Designing a minibinder for a bacterial nucleotidyltransferase domain-containing protein

Target sequence: MIFLNNNPPEESIDKLLSDARNDDEILAVLLYGSHARNENNAQSDVDLCLVLTPATFAQEYLSEKKLFFLTNHPFDIQIFQQLPLYIRTRLLKEGKILYCRDENTLYEVAFTHIREYADYEHIYREYLEEVSRG

Starting binder, 92 residues: EEIEKKKFKKKSGDDDEAIEILQFIYFALFLADDDDDDDVKEAIQKLKELYEKLQKSKDGNDEEKKKAVEQAREIARKVFFSNNFFKEKKKQ

In silico complex, binder last:
């Protein structure tokens, strides 16, 4: 159960970041400051997102880790690897990094995801044409 | 009827390394937003220069092409952390 002596949000964030630093499986913590815009149902706003290391995790394990953070912290928390691909893409563009354990690994997660998402043609072609404009 | 259907994309399929650099350009453009920062714009310009250099030296050897791709990768990596880097709340 959470101890609620501290009201200021920044102390709550610091506590979560401390838990994340102490958990070797958490690669990064992202803040998604505004709502996801242009979501159809749009109720999937994410306040904080935990990016785990790119190991293979069972979904039950991911859910247990998510539940730990939800139970111990007063935030809406999601696990990056449990989110739909379009939400992951939005998080990588709009999220702000509050903590990162290993910048090289986080970059590779981000680049690989965006490259694979962009190979879906319509986004990739738009940017290729803009670059070719020369 | 004499519709100009060539979707004119002359360059894009020629070279695996050139395509890789276009992917880094796309990544950097994806990350760019309108309220930043000359560093991101400069990085994108450097990526475009690497792409053009690769196109002009089509006969370049494989090692030079790999180096250009690695330079592009590092540029894109710096863009990612420049754009997504959040300063912690003013603490101290």

All structures and binding changes described here are predictions of a computational model, not observations.

Mutant 1. The changes are I25R and R73I. Binder Ile25, in helix 2, has no steady target contact, and Arg73, in helix 4, grazes target Tyr107 and Glu108. The prediction: probably a worse binder than the starting sequence. No reliable pose emerges. Removing a positive charge near Glu108 could contribute, but the two changes cannot be separated.

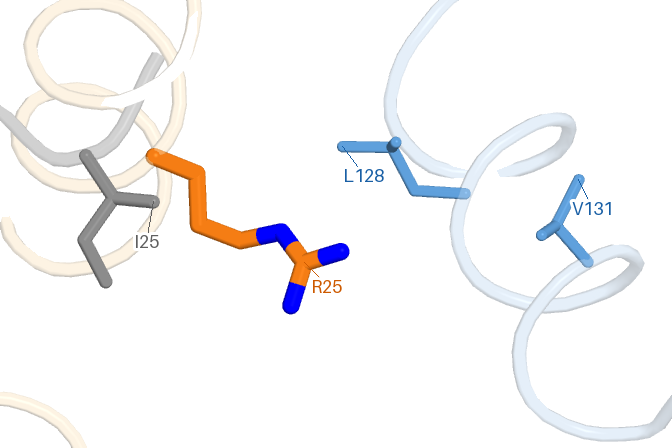
I25R near target Leu128 and Val131, with the old side chain gray, the new one orange and target residues blue. Here and below, any dashes link polar atoms that lie close in one sampled model; the text counts only contacts that most of the models share.

Mutant 2. I3D alters a helix 1 residue that has no lasting contact with the target. Predicted binding is preserved. The aspartate finds no partner either, which probably explains why adding a charge matters so little. The starting design remains the parent sequence.

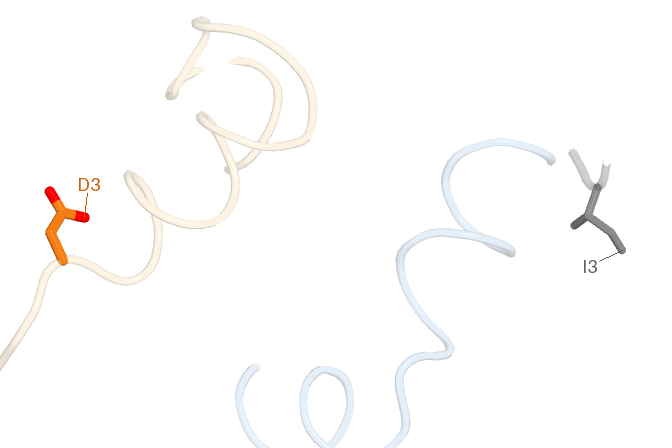
I3D, with the old binder laid onto the new pose and no target residue close enough to draw.

Mutant 3. F24D replaces a helix 2 ring that rests on target Phe111. The predicted outcome is essentially no change. Asp24 still touches Phe111, and binder Arg73 now joins it, while binder Tyr26 loses target Ile123. The ring seems dispensable, perhaps because other side chains also cover Phe111. The change is not kept.

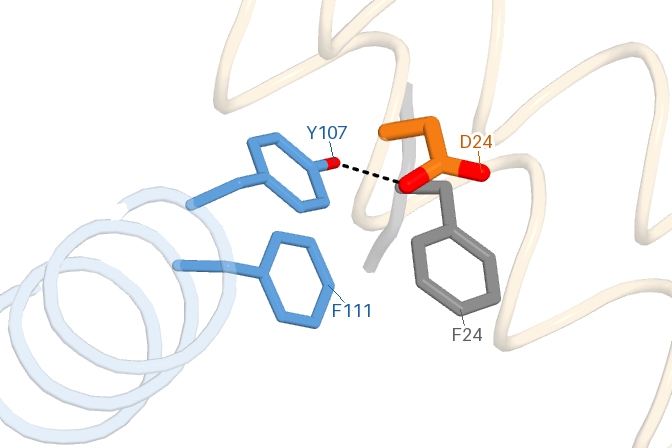
F24D beside target Tyr107 and Phe111.

Mutant 4. R73F and F81Y both lie in helix 4. Arg73 only skims target Tyr107 and Glu108, whereas Phe81 sits against target Ile97, Glu103, Leu106 and Tyr107. Carrying both, the modelled complex appears less stable than the parent's, and its pose is uncertain. The added hydroxyl may fit poorly in this largely nonpolar site, or the lost arginine may matter.

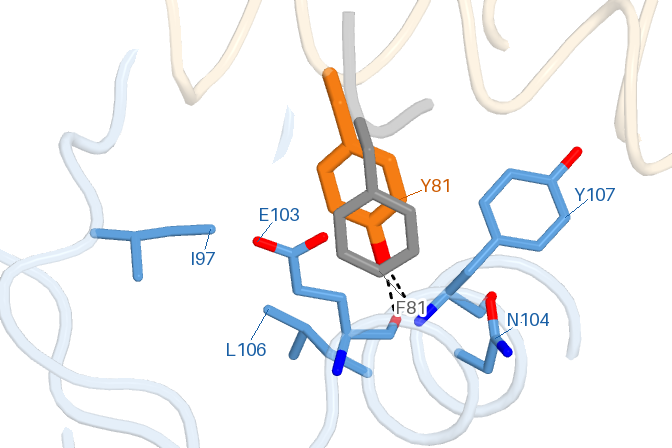
F81Y among target Ile97, Glu103, Asn104, Leu106 and Tyr107.

Mutant 5. N83A shortens a helix 4 residue that brushes target Lys96. With it, the binder is expected to track the parent sequence closely. The pose shifts, and Ala83 has no steady contact. So marginal an interaction presumably offers little to lose. The parent sequence stays.

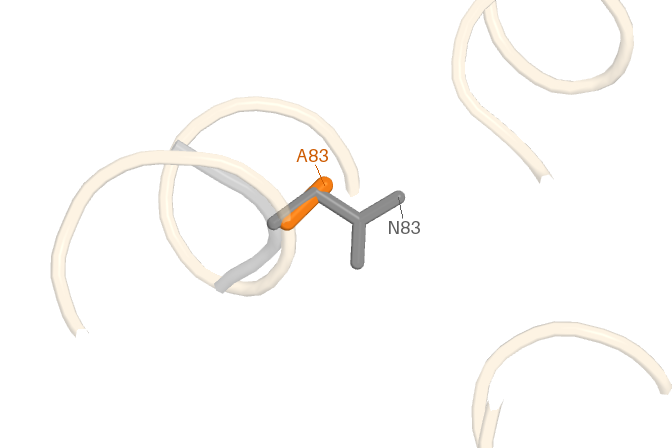
N83A, with no target residue within drawing range.

Mutant 6. K91S falls in the binder's C-terminal loop, where Lys91 makes no regular contact with the target. The prediction: probably a better binder. Ser91 is equally detached, and although the pose moves, the contacts at this position do not explain the gain. This mutant becomes the parent sequence.

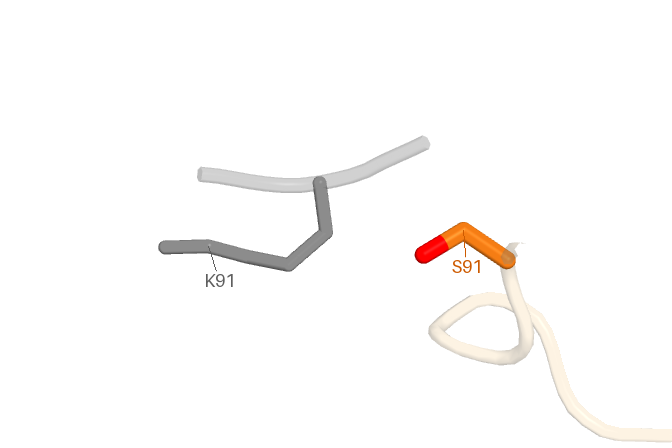
K91S, with the old binder overlaid on the new pose and no target residue near enough to show.

Mutant 7. This mutant combines R77S and F81M. Binder Arg77 forms a salt bridge with target Glu103, hydrogen-bonds to Asn104 and leans on Tyr107, while Phe81 contacts target Ile97, Glu103, Leu106 and Tyr107. Predicted binding is diminished. Ser77 retains only Tyr107, and Met81 only Glu103 and Leu106. Serine is short and uncharged, and methionine lacks a broad, flat face, so either could account for the loss.

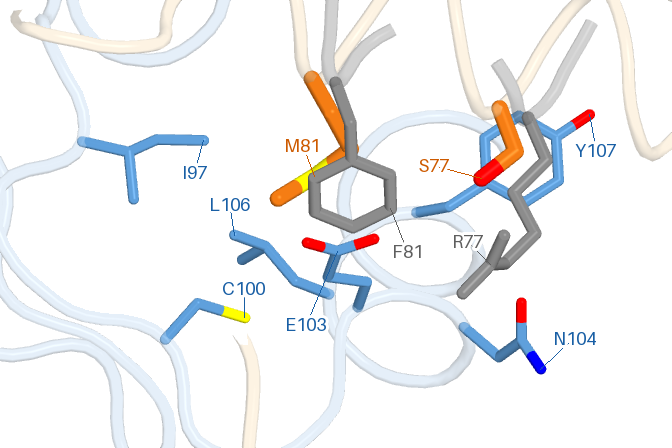
F81M and R77S with target Ile97, Glu103, Asn104, Leu106 and Tyr107.

Mutant 8. Two changes are made to helix 2, Y26M and L31F. Tyr26 lies against target Ile114, Ala118 and Tyr120, and Leu31 just reaches target Leu92 and Lys93. The computed outcome is an improvement. Met26 nestles among target Tyr120, Ile123, Tyr124 and Tyr127, and Phe31 rests on Lys93. Binder Asn83 gains a hydrogen bond to the Lys93 backbone, while binder Phe86 loses its backbone bond to target Ile97 and its contact with Leu98. Flexible methionine may suit the aromatic cluster, though Phe31 could also contribute. Both changes enter the parent sequence.

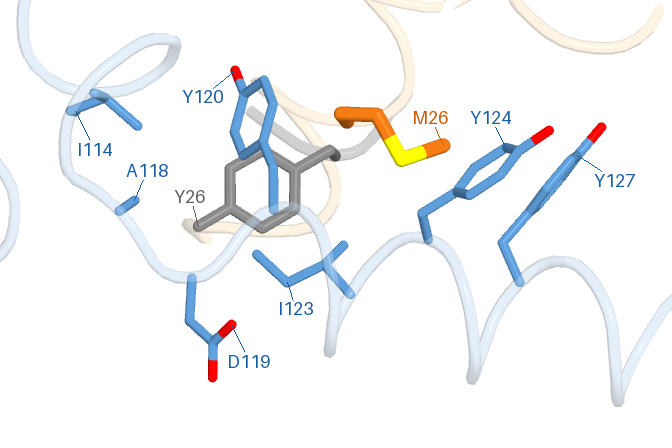
Y26M with target Ile114, Ala118, Tyr120, Ile123, Tyr124 and Tyr127.

Mutant 9. E1Y and D33E alter loop residues in faint contact with target Glu116 and Lys93, respectively. Carrying them, the complex is predicted to be less stable than the parent's. Tyr1 only grazes Glu116 and Tyr120, while Glu33 forms a salt bridge with Lys93. However, binder Glu4 approaches target Glu121, and binder Leu29 leaves target Tyr127. Repulsion and lost packing may outweigh the new ion pair.

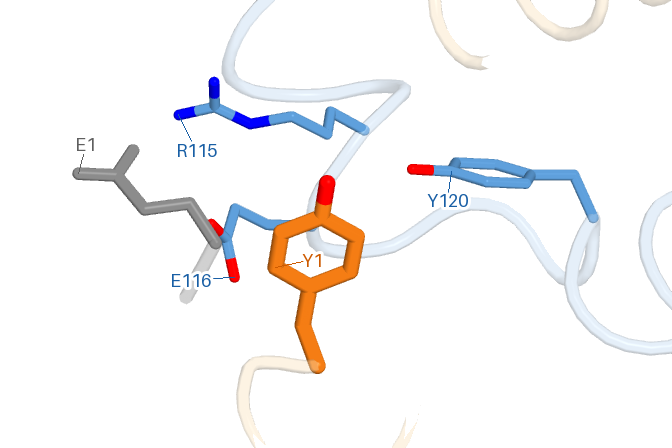
E1Y near target Arg115, Glu116 and Tyr120, with the old binder laid onto the new pose.

Mutant 10. The changes are K48G and F81N. Lys48, in helix 3, lies on target Tyr127, and Phe81 occupies its site between target Ile97, Glu103, Leu106 and Tyr107. With both included, the binder is expected to underperform the parent by a wide margin. No dependable pose is found. Glycine removes a side chain and can weaken a helix, while asparagine is small and polar for the Phe81 site. Either could be responsible.

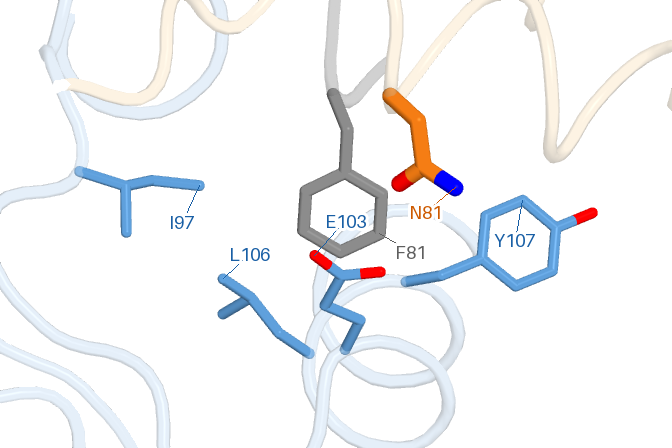
F81N facing target Ile97, Glu103, Leu106 and Tyr107.

Mutant 11. I25K comes with F86V. Binder Ile25 now touches target Tyr127, and loop residue Phe86 has no stable contact. The prediction: probably a worse binder. Lys25 keeps Tyr127 and Val86 remains free, but the pose shifts. Binder Phe30 and Asn83 lose their hydrogen bonds with target Lys93, and Phe81 loses target Leu106. These indirect losses may outweigh a new bond between the binder's Arg73 backbone and target Tyr107.

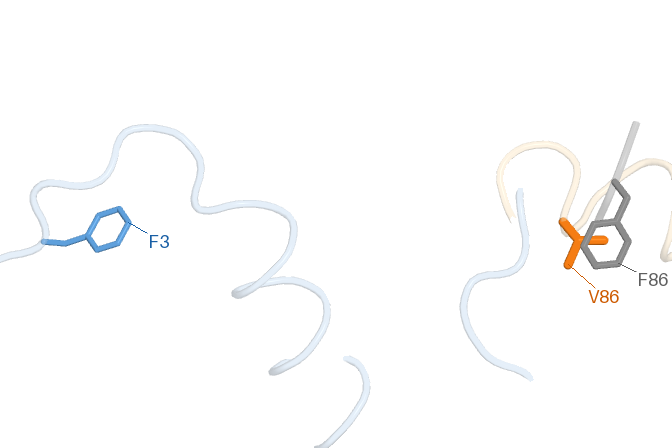
F86V near target Phe3.

Mutant 12. F80L acts alone on a helix 4 ring that contacts target Ile97, Leu106, Tyr107 and Ala110. Predicted binding is greatly diminished. Leu80 reaches only Tyr107, and the pose shifts, with binder Phe30, Phe31 and Phe81 losing target Ala118, Lys93 and Tyr107, respectively. Leucine is also hydrophobic, so the ring's size and shape appear to be what seats the binder.

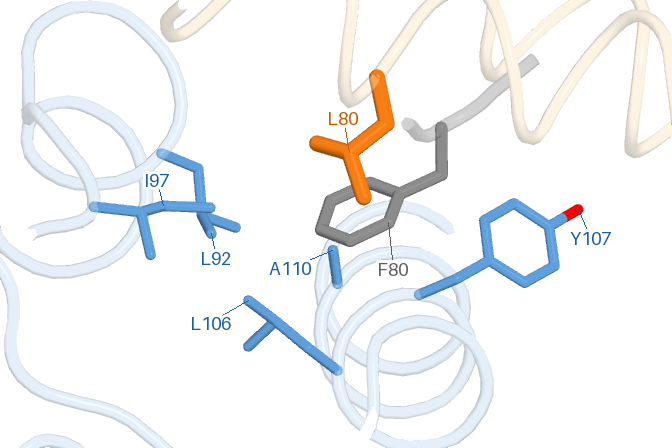
F80L among target Leu92, Ile97, Leu106, Tyr107 and Ala110.

Mutant 13. The binder receives L29T and N84H. Leu29, in helix 2, covers target Ile123 and Tyr127, and Asn84, in helix 4, touches target Ile97. The modelled outcome is a decline. Thr29 has no steady contact, His84 keeps Ile97, and binder Asn83 loses its bond to the target's Lys93 backbone. Threonine may be too short for its patch, or histidine may disturb its neighbor.

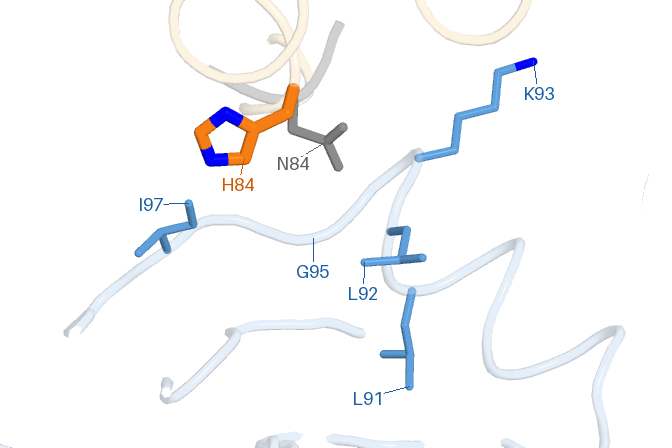
N84H with target Leu91, Leu92, Lys93, Gly95 and Ile97.

Mutant 14. Q23F is paired with M26Y in helix 2. Gln23 contacts target Arg115, and Met26 contacts target Tyr120, Ile123, Tyr124 and Tyr127. The computed complex appears less stable than the parent's. Phe23 spreads over target Phe111, Arg115 and Tyr124, while Tyr26 trades Tyr120 and Tyr127 for Ile114 and Ala118. In the shifted pose, binder Phe30 loses Ala118 and Asn83 its bond to target Lys93. The result fits a preference for methionine at 26, although Phe23 could also be the cause.

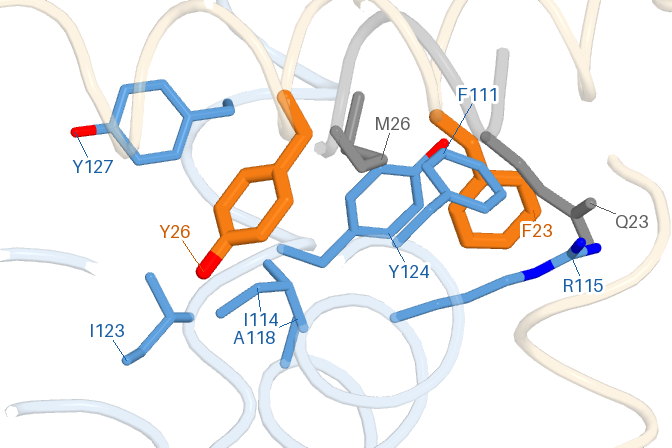
M26Y and Q23F with target Phe111, Ile114, Arg115, Ala118, Ile123, Tyr124 and Tyr127.

Mutant 15. F30S and F31A replace adjacent rings in helix 2. Phe30 contacts target Thr89, Lys93, Ile114, Ala118 and Ile123, and its backbone hydrogen-bonds to Lys93. Phe31 touches only Lys93. The binder is predicted to fall far below the parent sequence, and the model cannot place it reliably. Two small side chains probably leave this surface uncovered. Phe30 has more to lose, but is not tested alone.

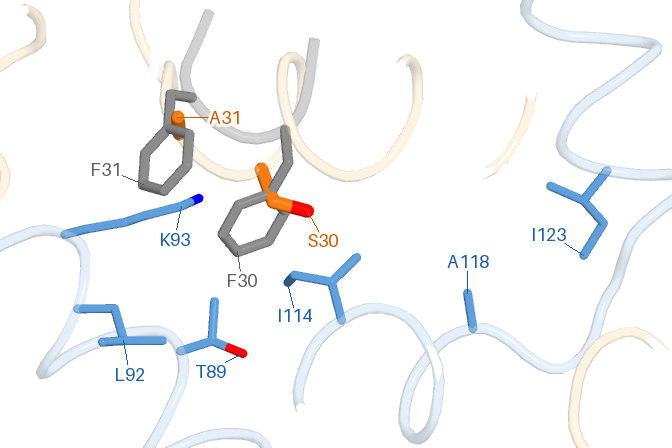
F30S and F31A with target Thr89, Leu92, Lys93, Ile114, Ala118 and Ile123.

Mutant 16. The changes are I25M and L29F. Both original residues touch target Tyr127, and Leu29 also meets target Ile123. The prediction: probably a worse binder. Met25 scarcely reaches Tyr127, and Phe29 keeps it but loses Ile123. Binder Phe30 again loses target Ala118, and Asn83 its bond to target Lys93. Fit seems to matter more here than hydrophobic bulk.

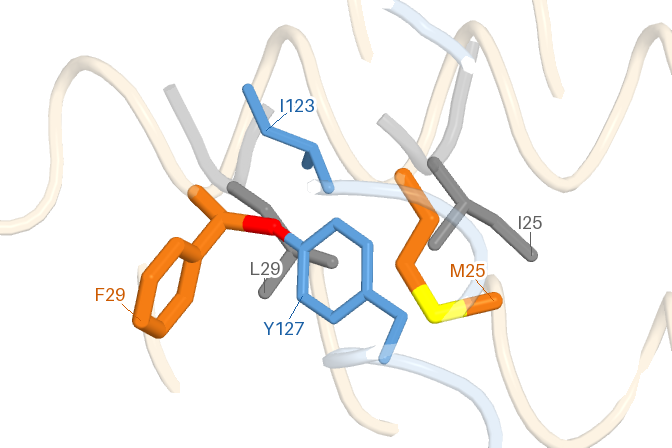
L29F and I25M beside target Ile123 and Tyr127.

Mutant 17. This mutant carries F31I and A76S. Binder Phe31 rests on target Lys93, and Ala76, in helix 4, lightly touches target Tyr107. Predicted binding is enhanced. Ile31 contacts target Ile114 instead, Ser76 sits against Tyr107 and hydrogen-bonds to it, and binder Asn84 gains a bond to the Lys93 backbone. Both the aliphatic pairing and the small hydroxyl plausibly help. The two changes join the parent sequence.

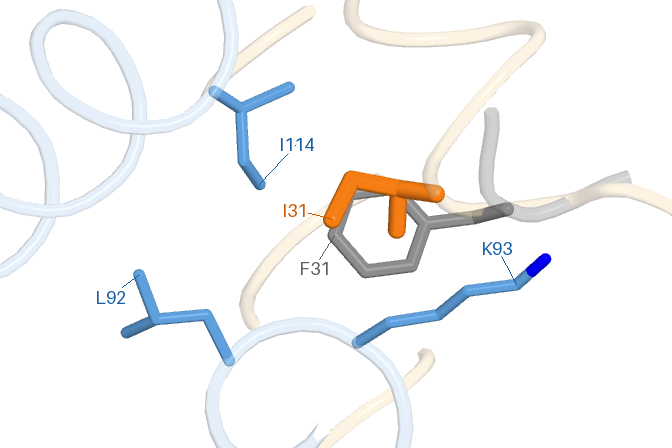
F31I with target Leu92, Lys93 and Ile114.

Mutant 18. Q23E adds a charge where binder Gln23 now touches target Phe111. The predicted outcome is no real change. Glu23 forms a salt bridge with target Arg115, and binder Phe8 gains contact with target Tyr120. The ion pair may only repay the cost of shedding water and leaving Phe111. Gln23 is retained.

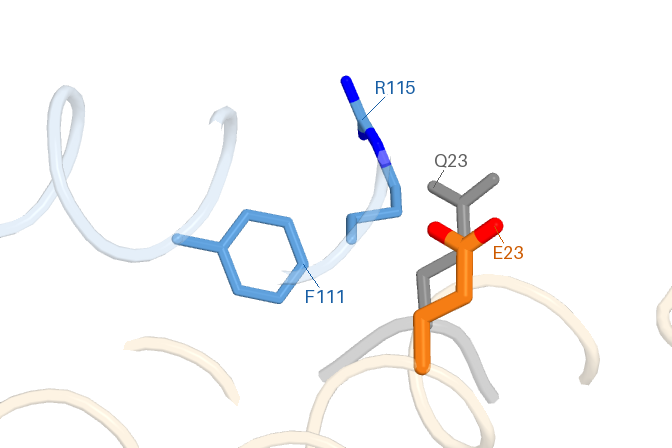
Q23E with target Phe111 and Arg115.

Mutant 19. F81L is combined with N84D. Binder Phe81 contacts target Ile97, Glu103, Leu106 and Tyr107. Asn84 hydrogen-bonds to the backbone of target Leu92, Lys93 and Gly95, and both touches Ile97 and pairs with it backbone to backbone. The modelled complex appears far less stable than the parent's. Leu81 keeps only Glu103, and Asp84 merely brushes target Lys96. The pose shifts, bringing binder Phe86 onto Ile97 and Glu103 while Met26, Phe30 and Ile31 each lose a contact. Aspartate's side chain cannot donate hydrogen bonds to backbone carbonyls, which probably compounds the loss of the ring.

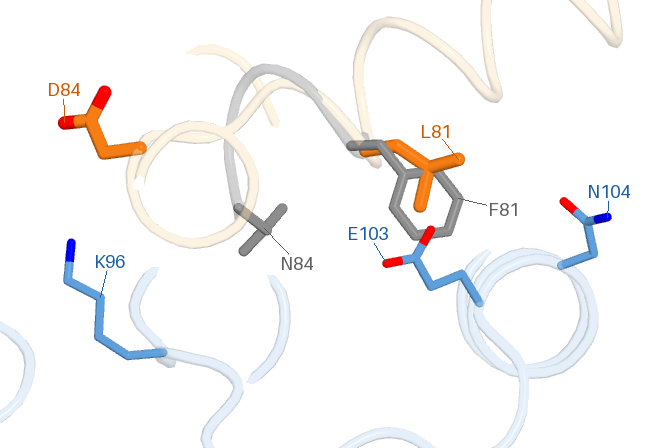
N84D and F81L near target Lys96, Glu103 and Asn104, with the old binder overlaid on the new pose.

The best design is mutant 17, which differs from the start by Y26M, L31I, A76S and K91S. It is predicted to bind far better than the starting binder, and its interface is modelled with confidence.

Final sequence: EEIEKKKFKKKSGDDDEAIEILQFIMFALFIADDDDDDDVKEAIQKLKELYEKLQKSKDGNDEEKKKAVEQAREISRKVFFSNNFFKEKKSQ

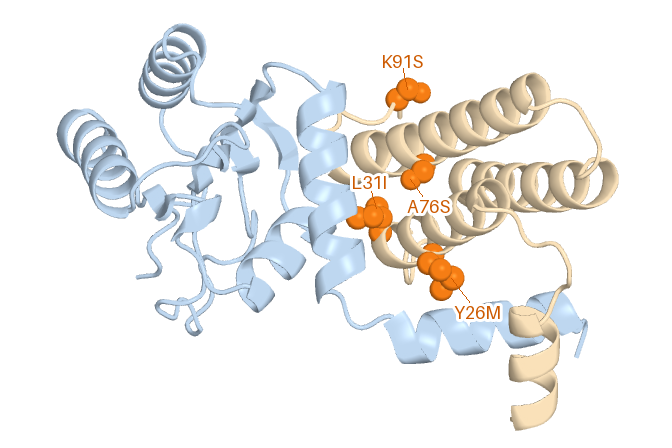
The final complex, with the target pale blue, the binder pale orange and side chains that differ from the start as orange spheres.

The predictions favor a mostly hydrophobic interface carried by binder helices 2 and 4. The clearest requirement is the ring of Phe80, against target Leu106, Tyr107 and Ala110. Binder Phe81, beside target Ile97, and Phe30, between target Lys93 and Ile114, also look best left intact, though both are altered only in pairs. Binder Phe27 contacts target Tyr107, Ala110, Phe111 and Ile114 but is untested. Around the target's Tyr120, Ile123, Tyr124 and Tyr127, the favored binder has a flexible Met26 flanked by aliphatic Ile25 and Leu29. Its Ile31 meets target Ile114.

The favored polar residues have specific partners: binder Asn84 with the target backbone from Leu92 to Ile97, Ser76 with Tyr107, Arg77 with Glu103, and Arg73 with Glu108. Their individual contributions are not isolated. Binder positions 3, 23, 24 and 83 tolerate the single changes tried, and Ser91 is favored for reasons the contacts do not reveal. The predictions argue against shrinking the rings at 30, 80 and 81, adding bulk without regard to fit, and counting on an extra salt bridge to strengthen binding.